Sequential substitutions in a minibinder against the RsbRD N-terminal domain-containing protein

The target was the RsbT co-antagonist protein RsbRD N-terminal domain-containing protein, a bacterial protein.

Target sequence: MNIENILSQRRATILNKWIDLILETYPVEAAEFFKRKKDRFANPVGYTIFHEIEALYEELLRGATESDKVSQLLDRIVKIRAVQDFSPSQAIGFVFLLKKVIRKELEDEILEEKIAEDLLEFESRLDELALLSFDIYMKCREKIYEIKTNEVKKQLFRLLERSGMVYKIPDPDQEPDIKETGVDNIT

Starting binder sequence, the first template: GPVEFLIYQVDLRTPAGDPVIVAFAWEGDEDDAEEADDALILLAIQLKRALRSPDPDRGLDALERQVDDDNPVRDVALRAIDMARESLREARAR

Modelled complex:
């Protein structure tokens, strides 16, 4: 039995349940906002998450796990959640929620042992997707910390320049502006 | 050419307990998307800092003054700051 055919036939039920579980990972106020405002203009975050989750499901049914499109969809979903300050397990956990939904929805087929090998293979692809999601999450957190660090460095450097404790090192491609520092000889 | 759509959301409570939710988005050329993404992430960091400060209204005013004409997401930043002010006003009215 081809599990992808069953998952395609039950697409609407599985996607609705999966999205509901994803929304439950958000604070109550945000989840209520997403449920109320499904229009792209009124709720662009909710629309984006829903659209990308749906597209990701379709790619999984095609057997794609490491395609550029899967990576792009994961990147958008995971970046939003990383900026929302989810922990790594919270940010990537949406992938494992799909396992939960599928096992519940296909309970009869599992009990009859009709899909055991196909399900194992499909869930192995979901595990790979979760690992890829973790790599994306960590890359995004590194970017966030880099941006914060650079902001602090800029503020500290301006404070030190104003106090006369640091001077600009001339760029070899640029004429020095000696009037700007007045402290060129401190170091 | 290809168009990119970038979106983020800030969702937090101020020190006074006011819930604030602000979503902001940028749409533009794929060639500009990396610079815009960095600017949106910075905006999210700056909004959280302002809203978590002891005086969020002064924090938002200071943030607005820092938005340069050269900011790659200037209109988005100004709109997000105004949305934060509205969200804060609504929270306090309850």
């Amino acid at each position: 039995m081809n599990i992808e055919n069953i998952l395609s036939q039950r697409r609407a039920t599985i996607l609705n349940k999966w999205i509901d579980l994803i929304l439950e990972t958000y604070p109550v106020e945000a989840a209520e906002f997403f449920k109320r405002k499904k229009d792209r203009f009124a709720n662009p975050v909710g629309y984006t998450i829903f659209h990308e989750i749906e597209a990701l499901y379709e790619e999984l049914l095609r057997g794609a796990t490491e395609s550029d499109k899967v990576s792009q969809l994961l990147d958008r979903i995971v970046k939003i959640r990383a900026v929302q300050d989810f922990s790594p397990s919270q940010a990537i956990g949406f992938v494992f929620l799909l396992k939960k939904v599928i096992r519940k929805e296909l309970e009869d087929e599992i009990l009859e042992e009709k899909i055991a090998e196909d399900l194992l293979e499909f869930e192995s692809r979901l595990d790979e997707l979760a690992l890829l999601s973790f790599d994306i999450y960590m890359k995004c957190r590194e970017k966030i910390y880099e941006i914060k660090t650079n902001e602090v460095k800029k503020q500290l450097f301006r404070l030190l320049e104003r106090s006369g404790m640091v001077y600009k090192i001339p760029d070899p491609d640029q004429e020095p502006d000696i009037k700007e520092t007045g402290v060129d000889n401190i170091t | 050419g290809p168009v990119e759509f970038l979106i983020y959301q800030v969702d937090l409570r101020t020190p006074a307990g006011d819930p604030v939710i602000v979503a902001f988005a940028w749409e533009g050329d794929e060639d500009d998307a990396e610079e815009a993404d960095d600017a949106l992430i910075l905006l999210a960091i700056q909004l959280k800092r302002a809203l978590r400060s002891p005086d969020p209204d002064r924090g938002l005013d200071a943030l607005e003054r820092q938005v340069d004409d050269d900011n790659p997401v200037r209109d988005v930043a100004l709109r997000a700051i105004d949305m934060a002010r509205e969200s804060l006003r609504e929270a306090r009215a309850r």

All structures and outcomes described here were computed with a structure prediction model, and no experiment has confirmed any of them.

1. The first candidate carried Y8F, and it seemed from the prediction that this variant would bind the target less strongly than the template. Residue 8 lies on the binder's first strand, where Y8 packed against K79, I80 and V83 of the target. F8 kept K79 and V83 but lost I80, while the binder's D37 gained packing on K79. The substitution removes only a hydroxyl, so the polar end of tyrosine probably matters beside the charged K79. Y8 was retained.

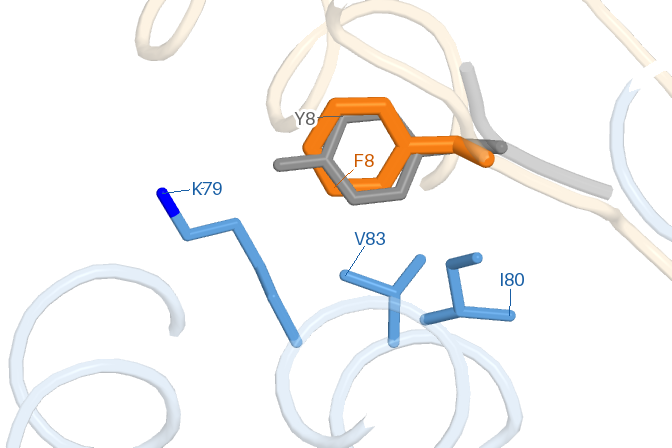
Close-up of Y8F, with the old side chain in gray, the new one in orange and the target's K79, I80 and V83 in blue. Each close-up shows one of several predicted models, with close polar atoms joined by dashes; only those that persist from model to model count as bonds in the text.

2. I7Y and Y8R, applied together to this binder, yielded a looser predicted binder of the target. In the template, I7 on the first strand packed against the target's P44, V45 and I80, and its neighbor Y8 against K79, I80 and V83. Y7 kept only P44, and R8 made only slight contact with K79 and V83. New packing by the binder's I21 on F33 and A23 on P44 did not compensate. A positive arginine beside the target's K79 is a likely liability, although the pair cannot be separated. The template stood.

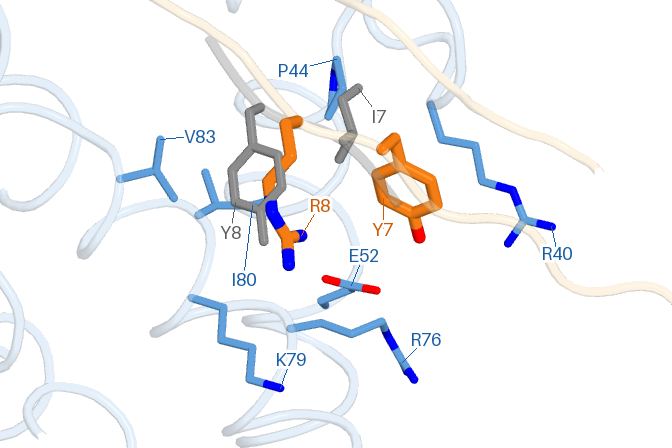
Close-up of I7Y and Y8R, with the target's R40, P44, E52, R76, K79, I80 and V83 drawn.

3. The D11N substitution was predicted to be neutral with respect to affinity for the target. D11, on the first strand, made only light contact with the target's P27 and A30. N11 touched the same two residues and Y26, just as lightly, while the binder's Q9 gained a hydrogen bond to Q84. Removing a negative charge probably cost little because D11 had no charged partner on the target. The template kept D11.

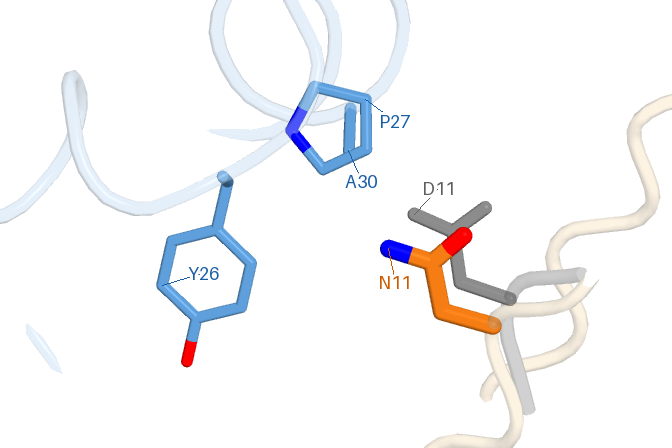
Close-up of D11N, with the target's Y26, P27 and A30 drawn.

4. The next candidate combined A23L, on the second strand, with Q46F, on the first helix. Judged against the template, the pair conferred greatly diminished predicted binding. Before the change, A23 lightly touched the target's V45 and Q46 lightly touched E151. Afterwards the model could not place the binder reliably, so no new contacts can be described. Two larger hydrophobic side chains may have been too bulky for these sites, but the result does not show which was responsible. Both substitutions were dropped.

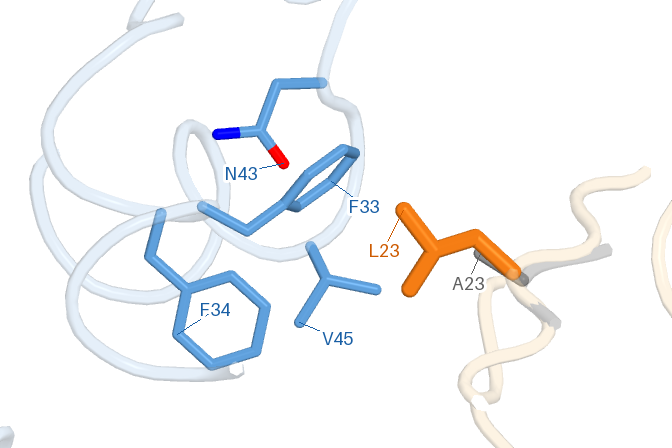
Close-up of A23L, with the target's F33, F34, N43 and V45 drawn.

5. Predicted binding to the target under F5W was preserved, at about the level of the template. F5 sits near the start of the first strand and made slight contact with the target's P44 and T48. W5 formed a hydrogen bond to T48 instead. Both side chains are large and aromatic, which may be why the exchange made little difference. F5 stayed in the template.

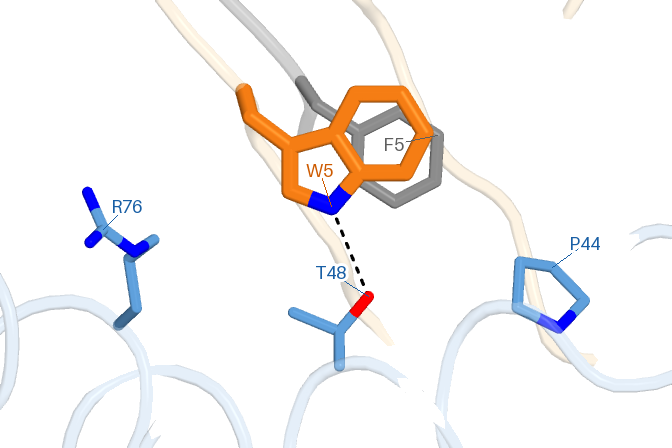
Close-up of F5W, with the target's P44, T48 and R76 drawn.

6. Following D68E, the target was predicted to be bound as well as by the template. Residue 68 lies in a binder loop and had no steady contact with the target as either aspartate or glutamate. Some contacts differed elsewhere: A23 gained packing on P44, I7 lost V45 and I21 lost E29. The substitution keeps the negative charge and adds little length, so a small effect away from the interface is unsurprising. D68 was kept.

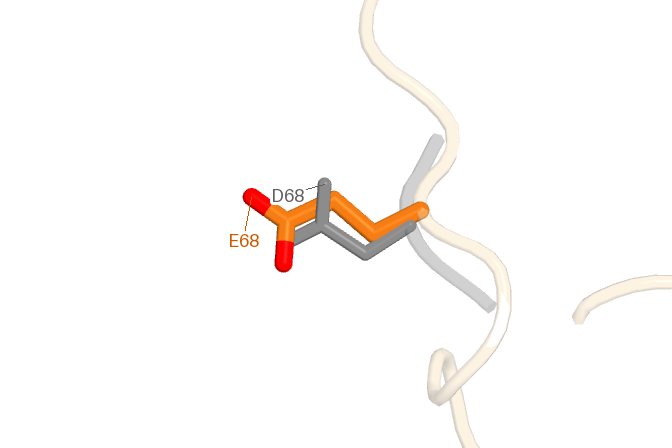
Close-up of D68E, with no target residue near enough to be drawn.

7. The candidate with A44G seemed, by prediction, to bind the target less strongly than the template. A44 is on the first helix and only grazed the target's V83; G44 had no steady contact. Elsewhere, F5 gained packing on F41 and Q9 gained both packing and a hydrogen bond at Q84, whereas I7 lost V45 and Y8 lost K79. Glycine is more flexible than alanine and may have loosened the helix that carries several contacts. A44 remained.

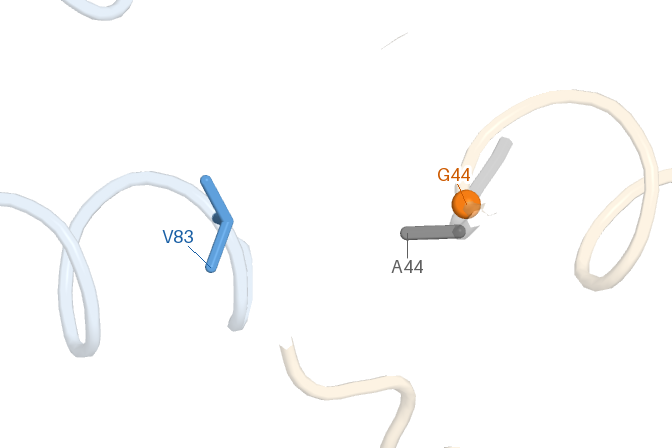
Close-up of A44G, with the target's V83 drawn.

8. A23P, applied to this binder, yielded a tighter predicted binder of the target. On the second strand, A23 had made only light contact with V45. P23 packed against both F33 and V45 of the target, I21 also gained packing on F33, and D11 gained a hydrogen bond to Q84. Proline offers more nonpolar surface than alanine while remaining compact, which probably suits this hydrophobic patch. P23 was carried forward in the new template.

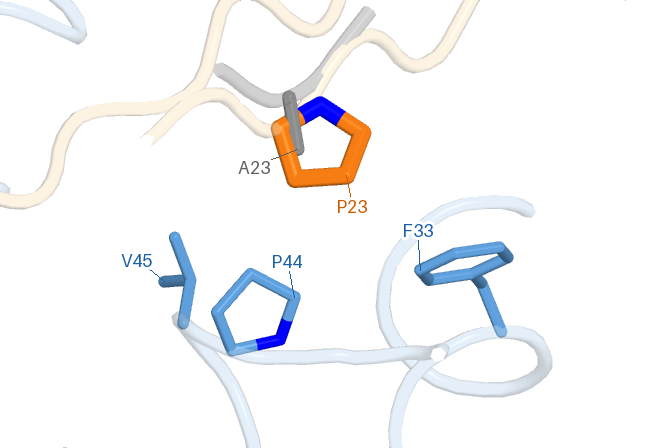
Close-up of A23P, with the target's F33, P44 and V45 drawn.

9. The Y8W and D37E substitutions, made together in the template with P23, reduced predicted affinity for the target. W8 still packed against K79, I80 and V83, as Y8 had, and E37, on the first helix, preserved the salt bridge that D37 made with the target's K79. The listed contacts therefore do not explain the loss. The larger tryptophan may have fitted less comfortably, but this pair alone cannot assign the effect. Neither substitution was kept.

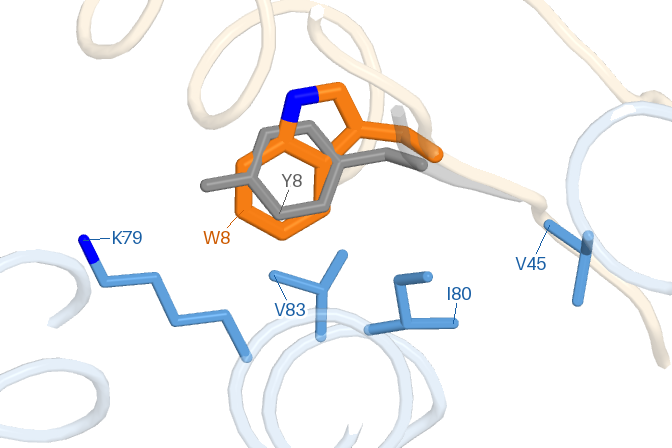
Close-up of Y8W, with the target's V45, K79, I80 and V83 drawn.

10. Judged against the template, F5W conferred no appreciable change in predicted binding to the target. With P23 present, F5 had no steady contact with the target, whereas W5 packed against R40. Tryptophan's broad aromatic surface can lie against an arginine side chain, but this added contact brought no clear predicted gain. The template retained F5.

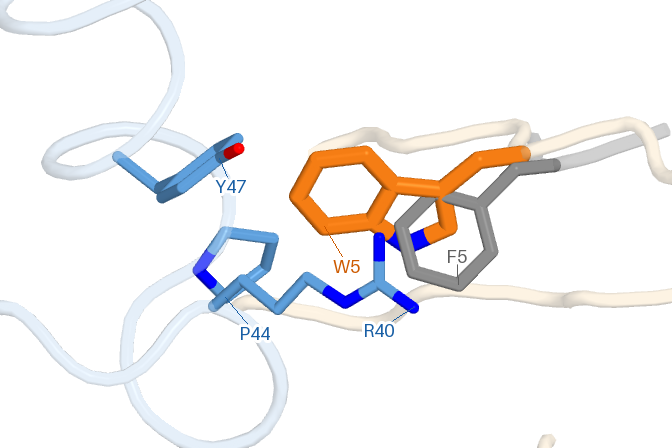
Close-up of F5W in the template with P23, with the target's R40, P44 and Y47 drawn.

11. Predicted binding to the target under Y8W alone was badly impaired. Y8 had packed against K79, I80 and V83; W8 held K79 and V83 but lost I80, and the binder's K48 lost its packing on D85. With no second substitution present, the loss belongs to this change. Tryptophan is bulkier than tyrosine and lacks its hydroxyl, and either difference could contribute. Y8 stayed.

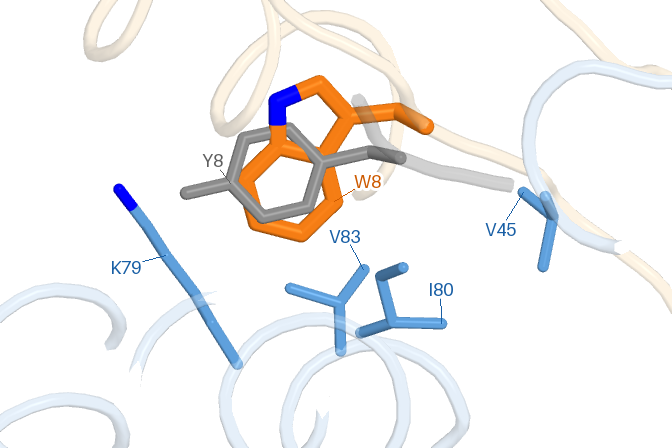
Close-up of Y8W as a single substitution, with the target's V45, K79, I80 and V83 drawn.

12. Following D68E in the template with P23, the target was predicted to be bound about as well as by the template itself. Neither D68 nor E68 had a steady contact with the target, and no other contact change stood out. A conservative exchange of one acidic side chain for another, away from the interface, would be expected to matter little. D68 was left in place.

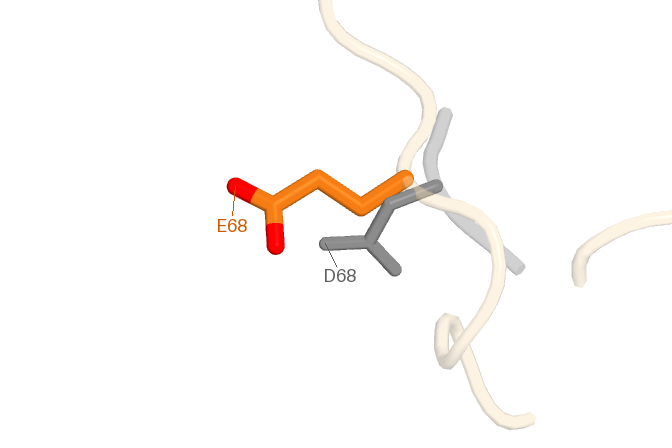
Close-up of D68E in the template with P23, with no target residue near enough to be drawn.

13. The candidate combining K48E and R52I, both on the first helix, seemed from the prediction to bind the target far less strongly than the template. K48 had formed a salt bridge with the target's D85, packed on it and hydrogen-bonded to the backbone of V83; R52 had formed a second salt bridge with D85. Neither E48 nor I52 made a steady contact. Y8 also lost I80, D11 its hydrogen bond to Q84 and D38 its packing on K143. Placing a negative charge near D85 and removing another positive one probably explains much of the loss, though the shares remain unknown. K48 and R52 were retained.

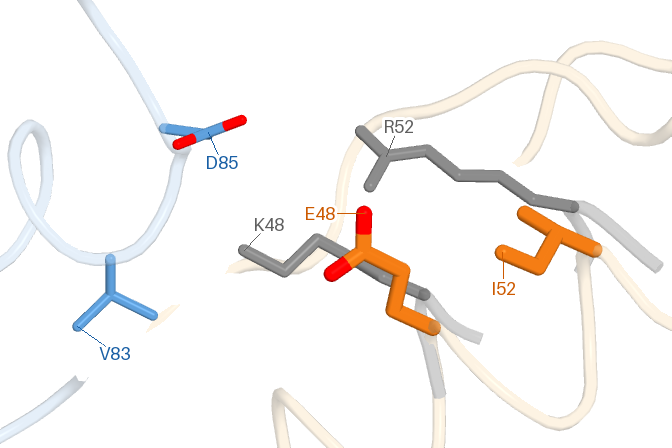
Close-up of K48E and R52I, with the target's V83 and D85 drawn.

14. Y8Q and I41W, applied together to this binder, yielded a far looser predicted binder of the target. Q8 made only slight contact with K79, in place of tyrosine's packing on K79, I80 and V83. On the first helix, I41 had packed on I144 and I147; W41 reached those residues and K79, V83, C140 and K143. Yet the binder shifted on the target, I7 lost V45 and T48, and D11 lost its hydrogen bond to Q84. The bulk of W41 may have forced the shift, but the loss of Y8 is confounded with it. The template was unchanged.

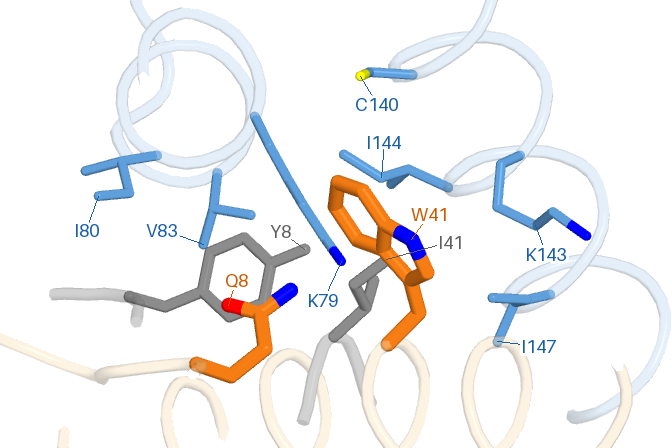
Close-up of Y8Q and I41W, with the target's K79, I80, V83, C140, K143, I144 and I147 drawn.

15. The D11N and P19M substitutions, introduced together, enhanced predicted affinity for the target. D11 had packed on A30 and hydrogen-bonded to Q84; N11 touched Y26, A30 and Q84 only lightly, while the backbone of Q9 gained a hydrogen bond to Q84. On the second strand, P19 had packed on E29, and M19 packed on both P27 and E29. Methionine's longer, flexible nonpolar side chain may account for the added reach, but the gain cannot be credited to either substitution alone. Both entered the new template.

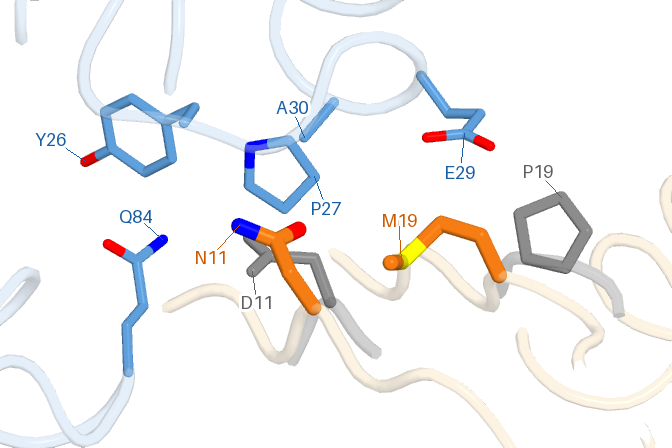
Close-up of D11N and P19M, with the target's Y26, P27, E29, A30 and Q84 drawn.

16. Judged against the template, now with N11, M19 and P23, F5W conferred no real change in predicted binding to the target. F5 and W5 both packed against R40. The shared aromatic character of the two side chains fits this equivalence. F5 was kept.

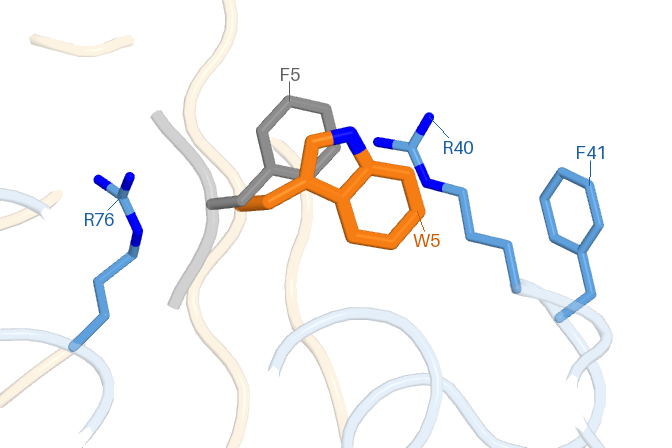
Close-up of F5W in the template with N11, M19 and P23, with the target's R40, F41 and R76 drawn.

17. Predicted binding to the target under I7A was improved. I7 had packed on P44, V45, T48 and I80; A7 kept only P44 and V45. F5 gained packing on P44, while I41 lost I144. The contact list, which is shorter at residue 7, does not itself explain the gain. One possibility is that the smaller side chain relieved crowding on the first strand. A7 was carried forward.

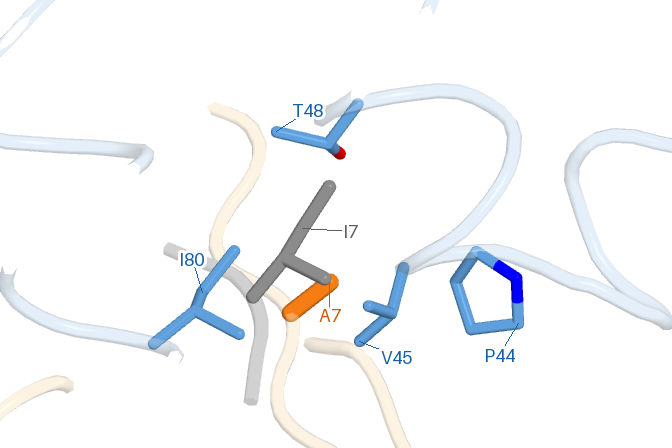
Close-up of I7A, with the target's P44, V45, T48 and I80 drawn.

The best design overall was this last candidate, which combined I7A, D11N, P19M and A23P and was predicted to bind far better than the starting binder.

Final binder sequence: GPVEFLAYQVNLRTPAGDMVIVPFAWEGDEDDAEEADDALILLAIQLKRALRSPDPDRGLDALERQVDDDNPVRDVALRAIDMARESLREARAR

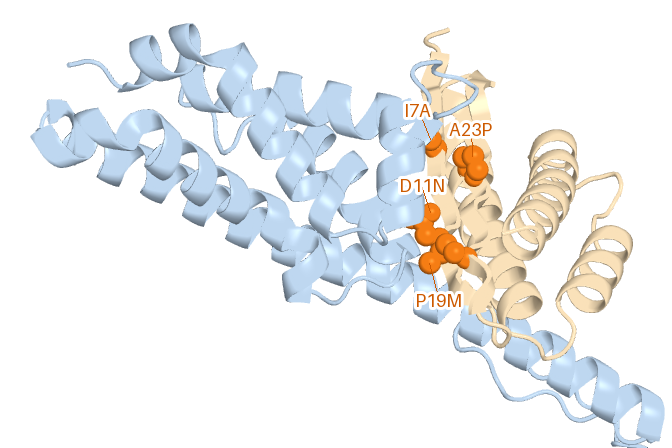
The whole final complex, with the target in pale blue, the binder in pale orange and the side chains that differ from the start shown as orange spheres.

For this target, the predictions favor a compact nonpolar edge on the binder's two strands. At position 23, proline was preferred to alanine beside F33, P44 and V45; leucine failed only in company with Q46F, so its own effect is unknown. At position 7, alanine was preferred to isoleucine, and tyrosine was tested only alongside Y8R. Position 5 accepted phenylalanine or tryptophan equally in three templates.

Position 8 calls for tyrosine against K79, I80 and V83. Phenylalanine and tryptophan each did worse alone, and arginine and glutamine appeared only in losing pairs. Asparagine at 11 with methionine at 19 was favored as a pair; asparagine alone had been neutral in the earlier template.

On the first helix, the predictions favor positive side chains at 48 and 52 facing D85, although these were altered only together. Alanine is preferable to glycine at 44, and isoleucine at 41 is the safer choice, since tryptophan was tried only with Y8Q. The final model also pairs the binder's R13 with E29, E27 with R40, D37 with K79, D38 with K143 and R49 with E151. Opposite charges at these points are sensible to preserve, though most were never tested by substitution. What the predictions advise against is extra bulk at position 8, reversed charge near D85, and effort spent on position 68, which does not touch the target.